Client: A valine lies amid the helices of this site, touched by both of the binder's contacting helices. The target is a DUF4376 domain-containing protein from Gammaproteobacteria, possibly just one domain, and the design is a 64-residue minibinder.

Target: MTPEMLEAAREARRQGIEAWRTEQEAKPFTFEWNGRIWNAGPDSLGRLSPVVMLAKSVTAQTHMAWSDADNQQVKLSMPELEELAAAMVQAQVDRNDEIYRRQRELKEELNSLKDLNSVRNFIVE

Starting binder: MRRRRELSRWERIIVPLLAHFASRGSKVSRRLLPRLYDDDDHYLYYFYRRYVRNFADDDDDDDR

Structure prediction before any mutation:
């Protein structure tokens, strides 16, 4: 075992931690708003964002149907859709803060390993 | 100066929403601090402060 082999193994595990974080940040999840459970995640945000952008261009009477996590369509006004979007953004930020803290723990644990076998057996989760 | 980091997928989606909320003077939550990242992501933190400050009636986040 050489120092070069050990550092190469560490770098491979660092890349695994980065891939894990990307995967976690992309996962759908749910949150509660206004007494209902709603879908969240980058896909959900991506669908809601353009709708919310219309709020400055439409009348206060405009309503749109939005599906909750149980696939029930809920009629929401544009101000309600803006509130839903803000809550969804908050939920995503809170979740990604947890993912970031876990990433730091994983990196610290990885850096504490001093032998090749331990680094190669390191589990990213 | 630290190197600027490319935005992740979720960050690219959220940034326009933050700009929209700021432009609307929304009363929705503004707890969107970019402490999610190490110091080499500091540009996102300053970007959020610019948007969040306008929401929060110009209160400074330095008091946390």
């Amino acid at each position: 075992m050489t120092p070069e082999m050990l550092e190469a193994a560490r770098e491979a595990r660092r890349q695994g931690i980065e891939a894990w974080r990307t995967e976690q940040e992309a996962k759908p999840f749910t949150f509660e708003w206004n007494g209902r459970i709603w879908n969240a995640g980058p896909d959900s945000l991506g669908r809601l964002s353009p709708v919310v952008m219309l709020a400055k261009s439409v009348t206060a009477q405009t309503h749109m149907a939005w599906s909750d996590a149980d696939n029930q369509q809920v009629k929401l006004s544009m101000p309600e859709l803006e509130e839903l979007a803000a809550a969804m953004v908050q939920a995503q930020v809170d979740r990604n803060d947890e993912i970031y803290r876990r990433q730091r723990e994983l990196k610290e644990e990885l850096n504490s390993l001093k032998d090749l076998n331990s680094v190669r057996n390191f589990i990213v989760e | 100066m630290r190197r600027r980091r490319e935005l992740s997928r979720w960050e690219r989606i959220i940034v326009p929403l933050l700009a929209h909320f700021a432009s609307r003077g929304s009363k929705v939550s503004r707890r969107l601090l970019p402490r999610l990242y190490d110091d080499d992501d500091h540009y996102l933190y300053y970007f959020y402060r610019r948007y969040v400050r306008n929401f929060a009636d110009d209160d400074d986040d330095d008091d946390r």

Consultant: That is the target's V89. Every structure and outcome here is a computed prediction, not an experimental measurement. Each variant is compared with the baseline, the best design so far.

Client: What does L17E do, in the binder's first helix?

Consultant: It is expected to hurt badly. Leucine rests against the target's S49, V52, M53 and V89, whereas the variant has no reliable placement. Burying a charge in this mostly nonpolar patch is probably costly.

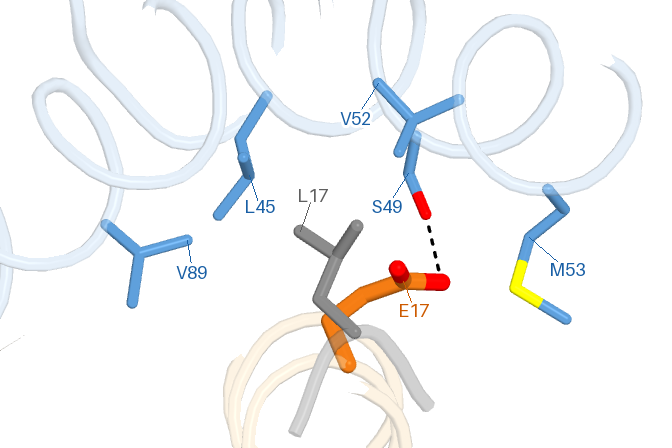
L17E near target S49, V52, M53 and V89, with the old side chain gray, the new one orange and target residues blue. The close-ups each come from a single predicted structure, whose polar contacts are dashed; the text goes by what most predictions agree on, which may be fewer bonds.

Client: And R24H, further along that helix?

Consultant: A weaker binder is expected. Arginine touches the target's A55 and forms a salt bridge with its E82; with histidine, the pose is uncertain. Being shorter and mostly neutral, histidine presumably cannot replace that pairing.

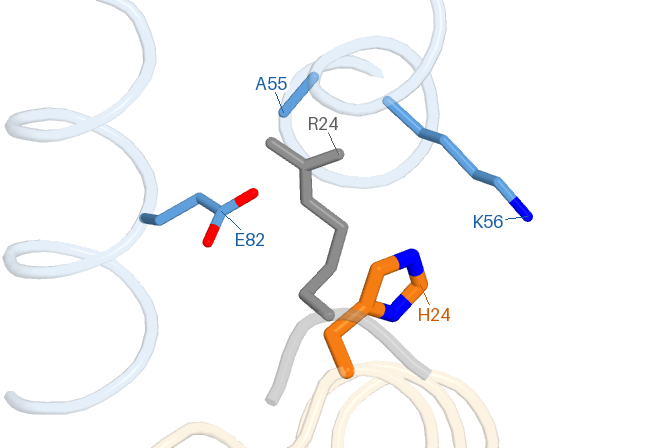
R24H with target A55, K56 and E82.

Client: How about L17D?

Consultant: It is computed to be strongly unfavorable, with no dependable pose. Aspartate brings glutamate's charge on a shorter side chain, and probably suits the surface around target V52 and M53 just as poorly.

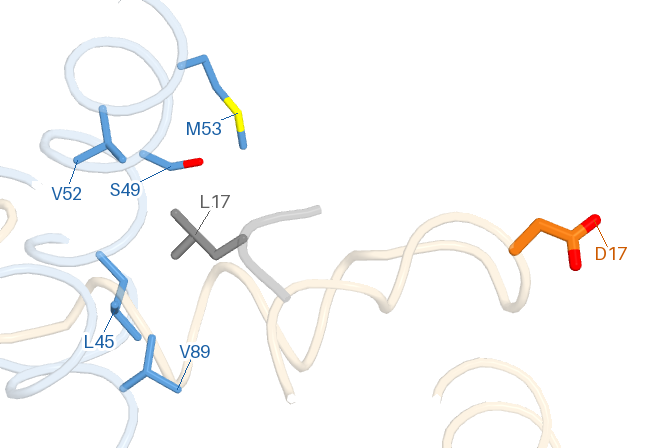
L17D, overlaid on the earlier pose, with target V52, M53 and V89.

Client: What about L32T, in the second helix?

Consultant: It is expected to make little difference, so the baseline stays. Leucine covers target V89, Q90 and V93; threonine keeps V93 and hydrogen-bonds to Q90. The pose shifts, binder R35 pairs with target D94, and binder I14 leaves target L45 and Q92. The gains and losses may cancel.

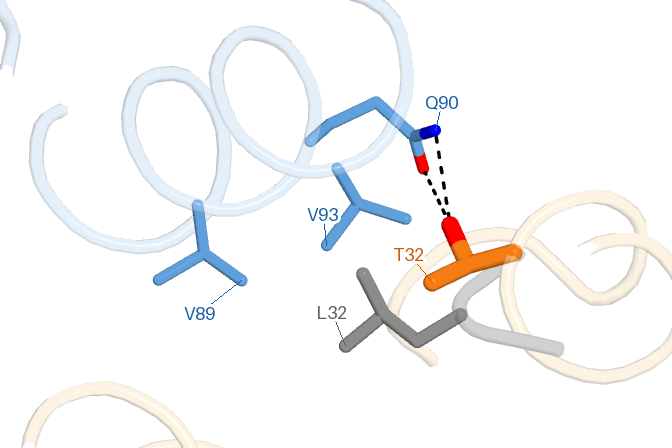
L32T with target V89, Q90 and V93.

Client: Suppose we combine I14Y+R24F+L32I across both helices.

Consultant: That is expected to be a much weaker binder, with no trustworthy pose. Tyrosine may crowd I14's place against target L45, V89 and Q92, phenylalanine cannot form the bridge to E82, and isoleucine reshapes the contact with V93. Their effects cannot be separated.

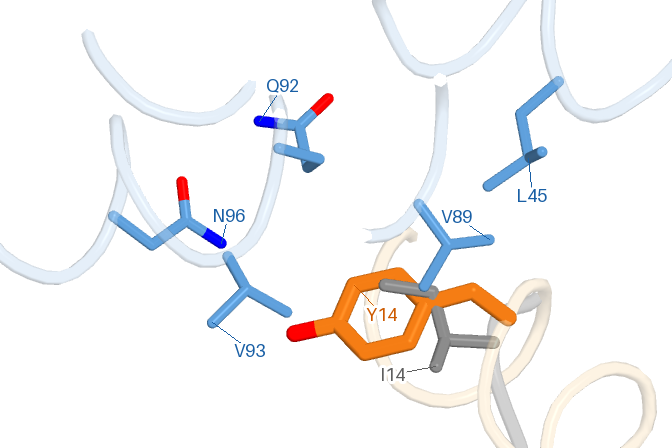
I14Y with target L45, V89 and Q92.

Client: And F21N+L32D+L36A?

Consultant: Together they are expected to hurt greatly, and the binder finds no clear position. F21, in the first helix, lies on target A85 and A86, L32 covers V89, and the loop residue L36 grazes V93 and D97. Losing so much nonpolar surface is a plausible cause.

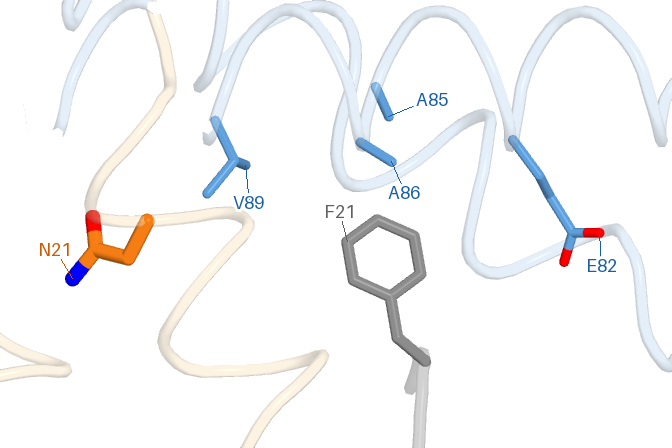
F21N, overlaid on the earlier pose, with target A85, A86 and V89.

Client: What happens with the uncharged L17N?

Consultant: This is computed to be highly unfavorable, again without a settled pose. Charge alone therefore seems not to explain position 17: the patch around target V52 and M53 appears to want a nonpolar partner.

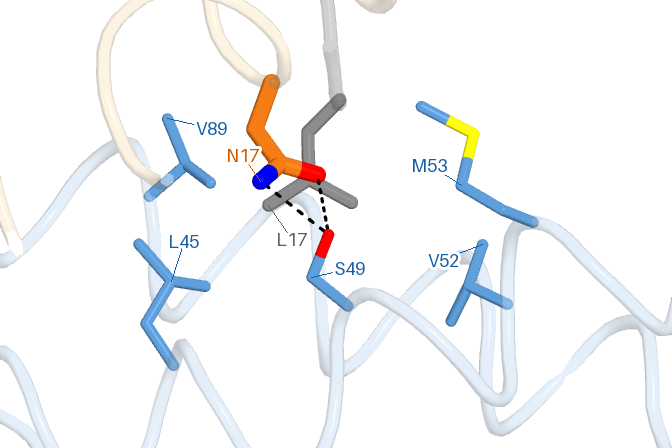
L17N with target S49, V52, M53 and V89.

Client: How does S8K+F21L fare?

Consultant: The pair is expected to help and becomes the baseline. In the loop before the first helix, serine only brushes target E25, while lysine forms a salt bridge with it, despite the target's positive R21 nearby. Leucine keeps the contacts with target A85 and A86 and adds E82.

The pose shifts too: binder R35 pairs with target D94, and binder H20 trades its hydrogen bond to E82 for one to the V52 backbone. Either change could be responsible.

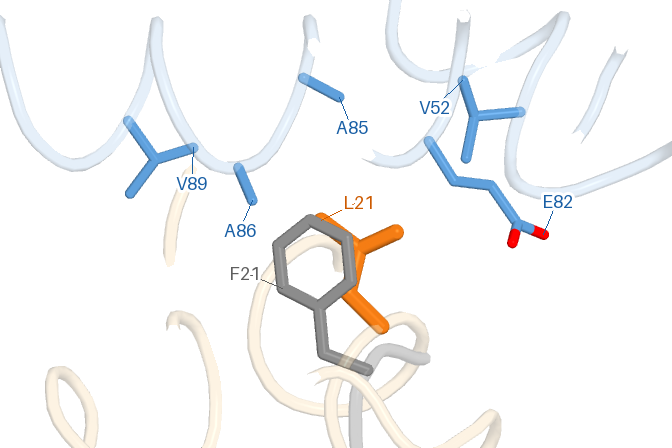
F21L with target E82, A85 and A86.

Client: From there, I14K+R35K?

Consultant: Expect a far weaker binder, with an unresolved pose. Lysine at 14 would put a charge against target L45 and V89. At 35, in the second helix, it keeps the charge but may not match arginine's bridges to target D94 and D97. The first seems likelier to matter, though neither is isolated.

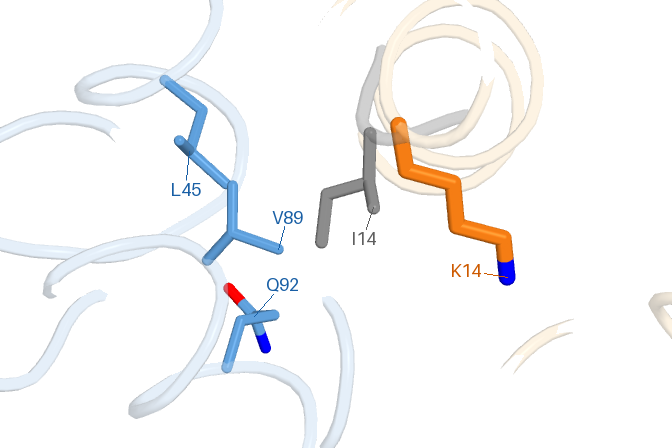
I14K with target L45, V89 and Q92.

Client: What of H20V+D40R+D41L, in the first and third helices?

Consultant: The set is computed to be favorable, and all three enter the baseline. Valine keeps histidine's contact with target M53 but gives up V52, while binder R24 gains hydrogen bonds to the backbone of both. The smaller residue may make room for it.

D40 has no steady contact, and R40 sits near the like charge of target R21. D41 skims that arginine, and L41 has no lasting partner. Those contacts explain no gain, and no single change can take the credit.

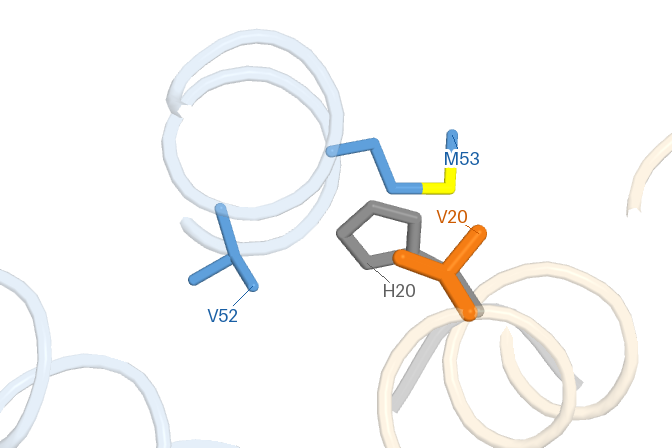
H20V with target V52 and M53.

Client: And I13T, in the first helix?

Consultant: It is expected to hurt considerably. Isoleucine spans target P42, L45 and G46, while threonine reaches only L45. A smaller, more polar side chain probably covers this spot less well.

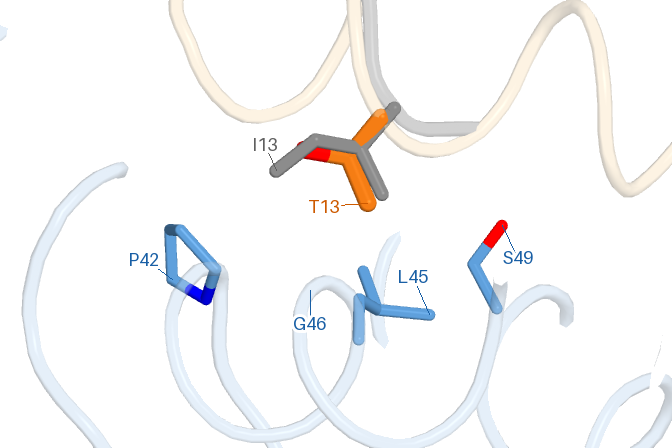
I13T with target P42, L45 and G46.

Client: What about L18A+L21M+V28R?

Consultant: The combination is computed to be very unfavorable, with no convincing pose. In the first helix, alanine shortens L18, which touches target V89, and methionine replaces a leucine against E82, A85 and A86. In the second, arginine brings bulk and charge where valine meets A86 and Q90. Any of these could contribute.

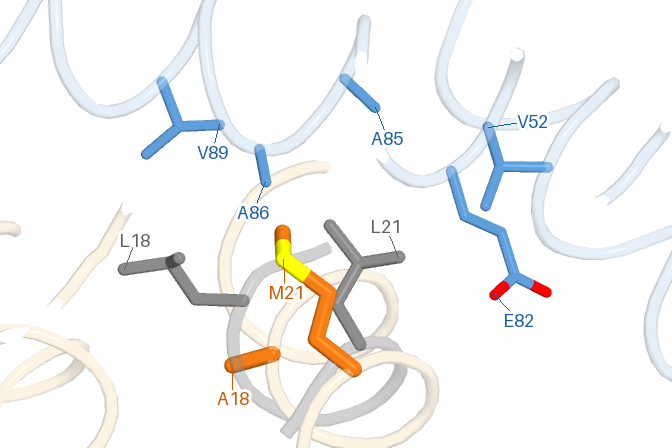
L21M and L18A with target E82, A85, A86 and V89.

Client: And V28L alone?

Consultant: A stronger binder is expected, and it becomes the baseline. Valine touches target A86 and Q90; leucine keeps A86 and reaches V89 instead of Q90. Its extra length probably gives a better nonpolar fit, even though binder L21 loses target A85.

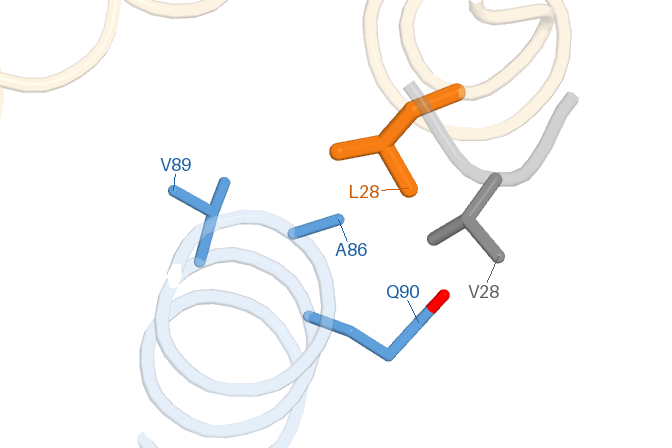
V28L with target A86, V89 and Q90.

Client: How does I13T look on this baseline?

Consultant: It is expected to be a much weaker binder here too. Both residues now touch only target L45, so threonine's polarity may matter more than lost reach. Elsewhere, binder L21 gains target V52 and A85, but binder L28 slips off V89.

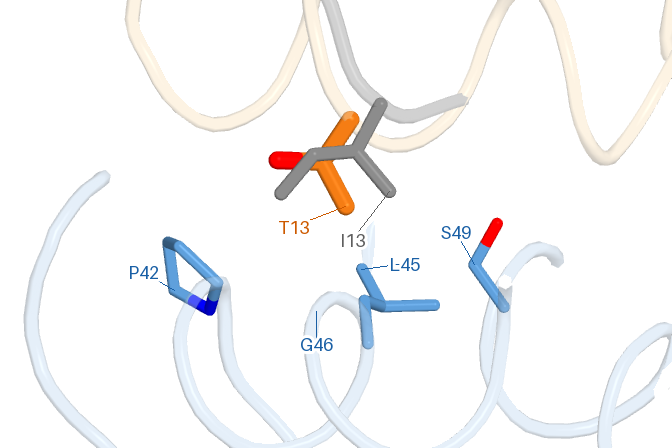
I13T with target P42, L45, G46 and S49.

Client: What does Y43W do, in the third helix?

Consultant: It is expected to hurt substantially, although neither ring steadily touches the target. The pose shifts: binder I13 and P16 gain target G46 and M53, while L28 loses V89 and R35 loses its bridge to D97. The larger ring may disturb the binder's own packing.

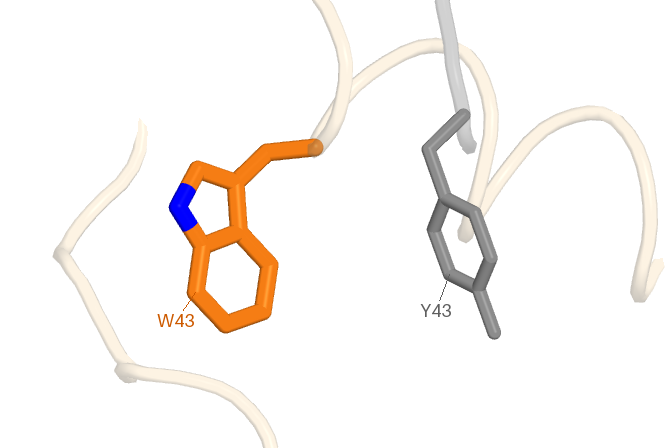
Y43W, with the old binder overlaid on the new pose and no target residue close enough to draw.

Client: And F55R, in the same helix?

Consultant: That is computed to be strongly unfavorable, and the placement becomes uncertain. F55 has no stable target contact, so the contacts do not explain it. The ring might support the binder's fold.

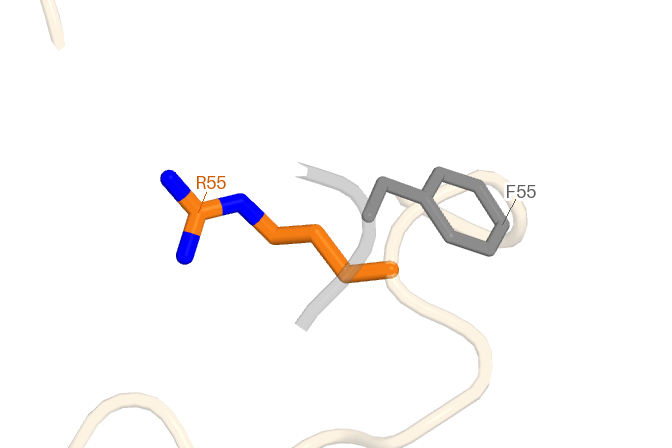
F55R, overlaid on the earlier pose, with no target residue close enough to draw.

Client: How about L17F+R35D+L36A?

Consultant: A far weaker binder is expected, with no reliable pose. Phenylalanine may be too bulky where leucine meets target S49 and V52. Aspartate would face target D94 and D97 with their own charge, replacing arginine's salt bridges, and alanine trims a light contact with V93. The blame cannot be apportioned.

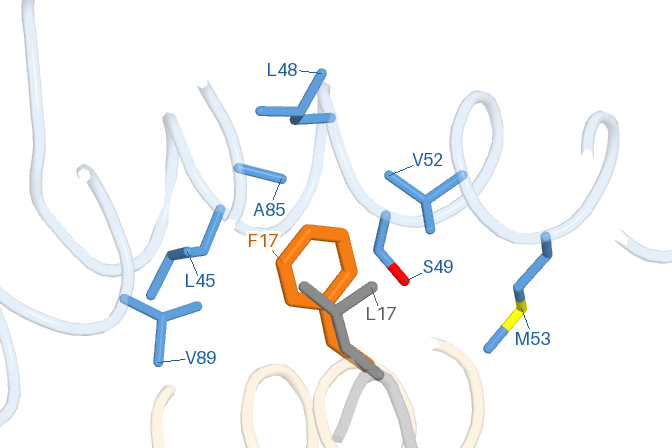
L17F with target S49, V52, M53 and V89.

Client: And R9H+L32W?

Consultant: These are expected to hurt a great deal. In the first helix, R9 lies against target P42 and forms a salt bridge with D43; histidine hardly reaches either. Tryptophan hydrogen-bonds to target Q90 but abandons leucine's V89 and V93. Binder L28 also loses V89, though I13 gains G46. Both changes plausibly cost something.

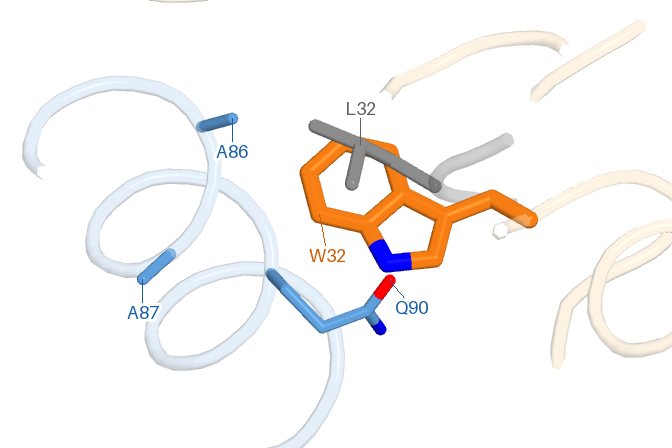
L32W, with the old binder overlaid on the new pose, near target A86, A87 and Q90.

Client: What about I14V?

Consultant: It is computed to be very unfavorable, despite removing just one carbon. Valine keeps target L45 and V89 but misses Q92. Binder L28 loses V89 and L32 loses V93, while I13 and L21 gain contacts. Isoleucine's length may help seat both helices.

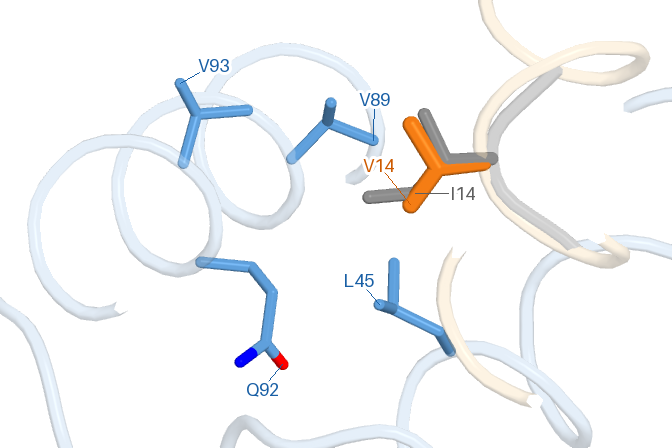
I14V with target L45, V89, Q92 and V93.

Client: Which design comes out best overall?

Consultant: The one carrying S8K+H20V+F21L+V28L+D40R+D41L. It is expected to be a much stronger binder than the start, and its interface is predicted with confidence.

Final binder: MRRRRELKRWERIIVPLLAVLASRGSKLSRRLLPRLYDDRLHYLYYFYRRYVRNFADDDDDDDR

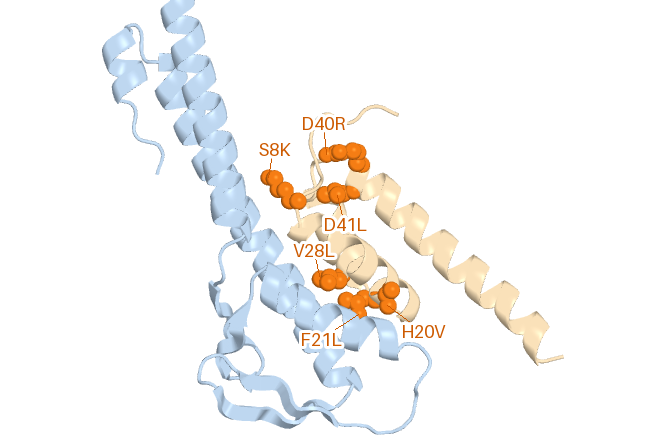
The whole final complex, with the target pale blue, the binder pale orange and side chains that differ from the start as orange spheres.

Client: So what does this target want from a binder?

Consultant: The predictions favor a closely fitted nonpolar center over target L45, V52, M53, A86 and V89. That means isoleucine at binder positions 13 and 14 and leucine at 17 and 28. L18, V20 and L21 complete the surface, though none is tested alone, and position 32 accepts leucine or threonine.

Around that center, they favor long, positive side chains facing the target's acids: K8 with E25, R9 with D43, R24 with E82, and R35 with D94 and D97. Only R24 has support from a single change. Binder W10, never varied, adds a hydrogen bond to target E25 and contacts Q92 and N96.

They disfavor polar residues at 13 and 17, shortening I14, and histidine at 24. They also favor keeping binder Y43 and F55, even though neither steadily touches the target.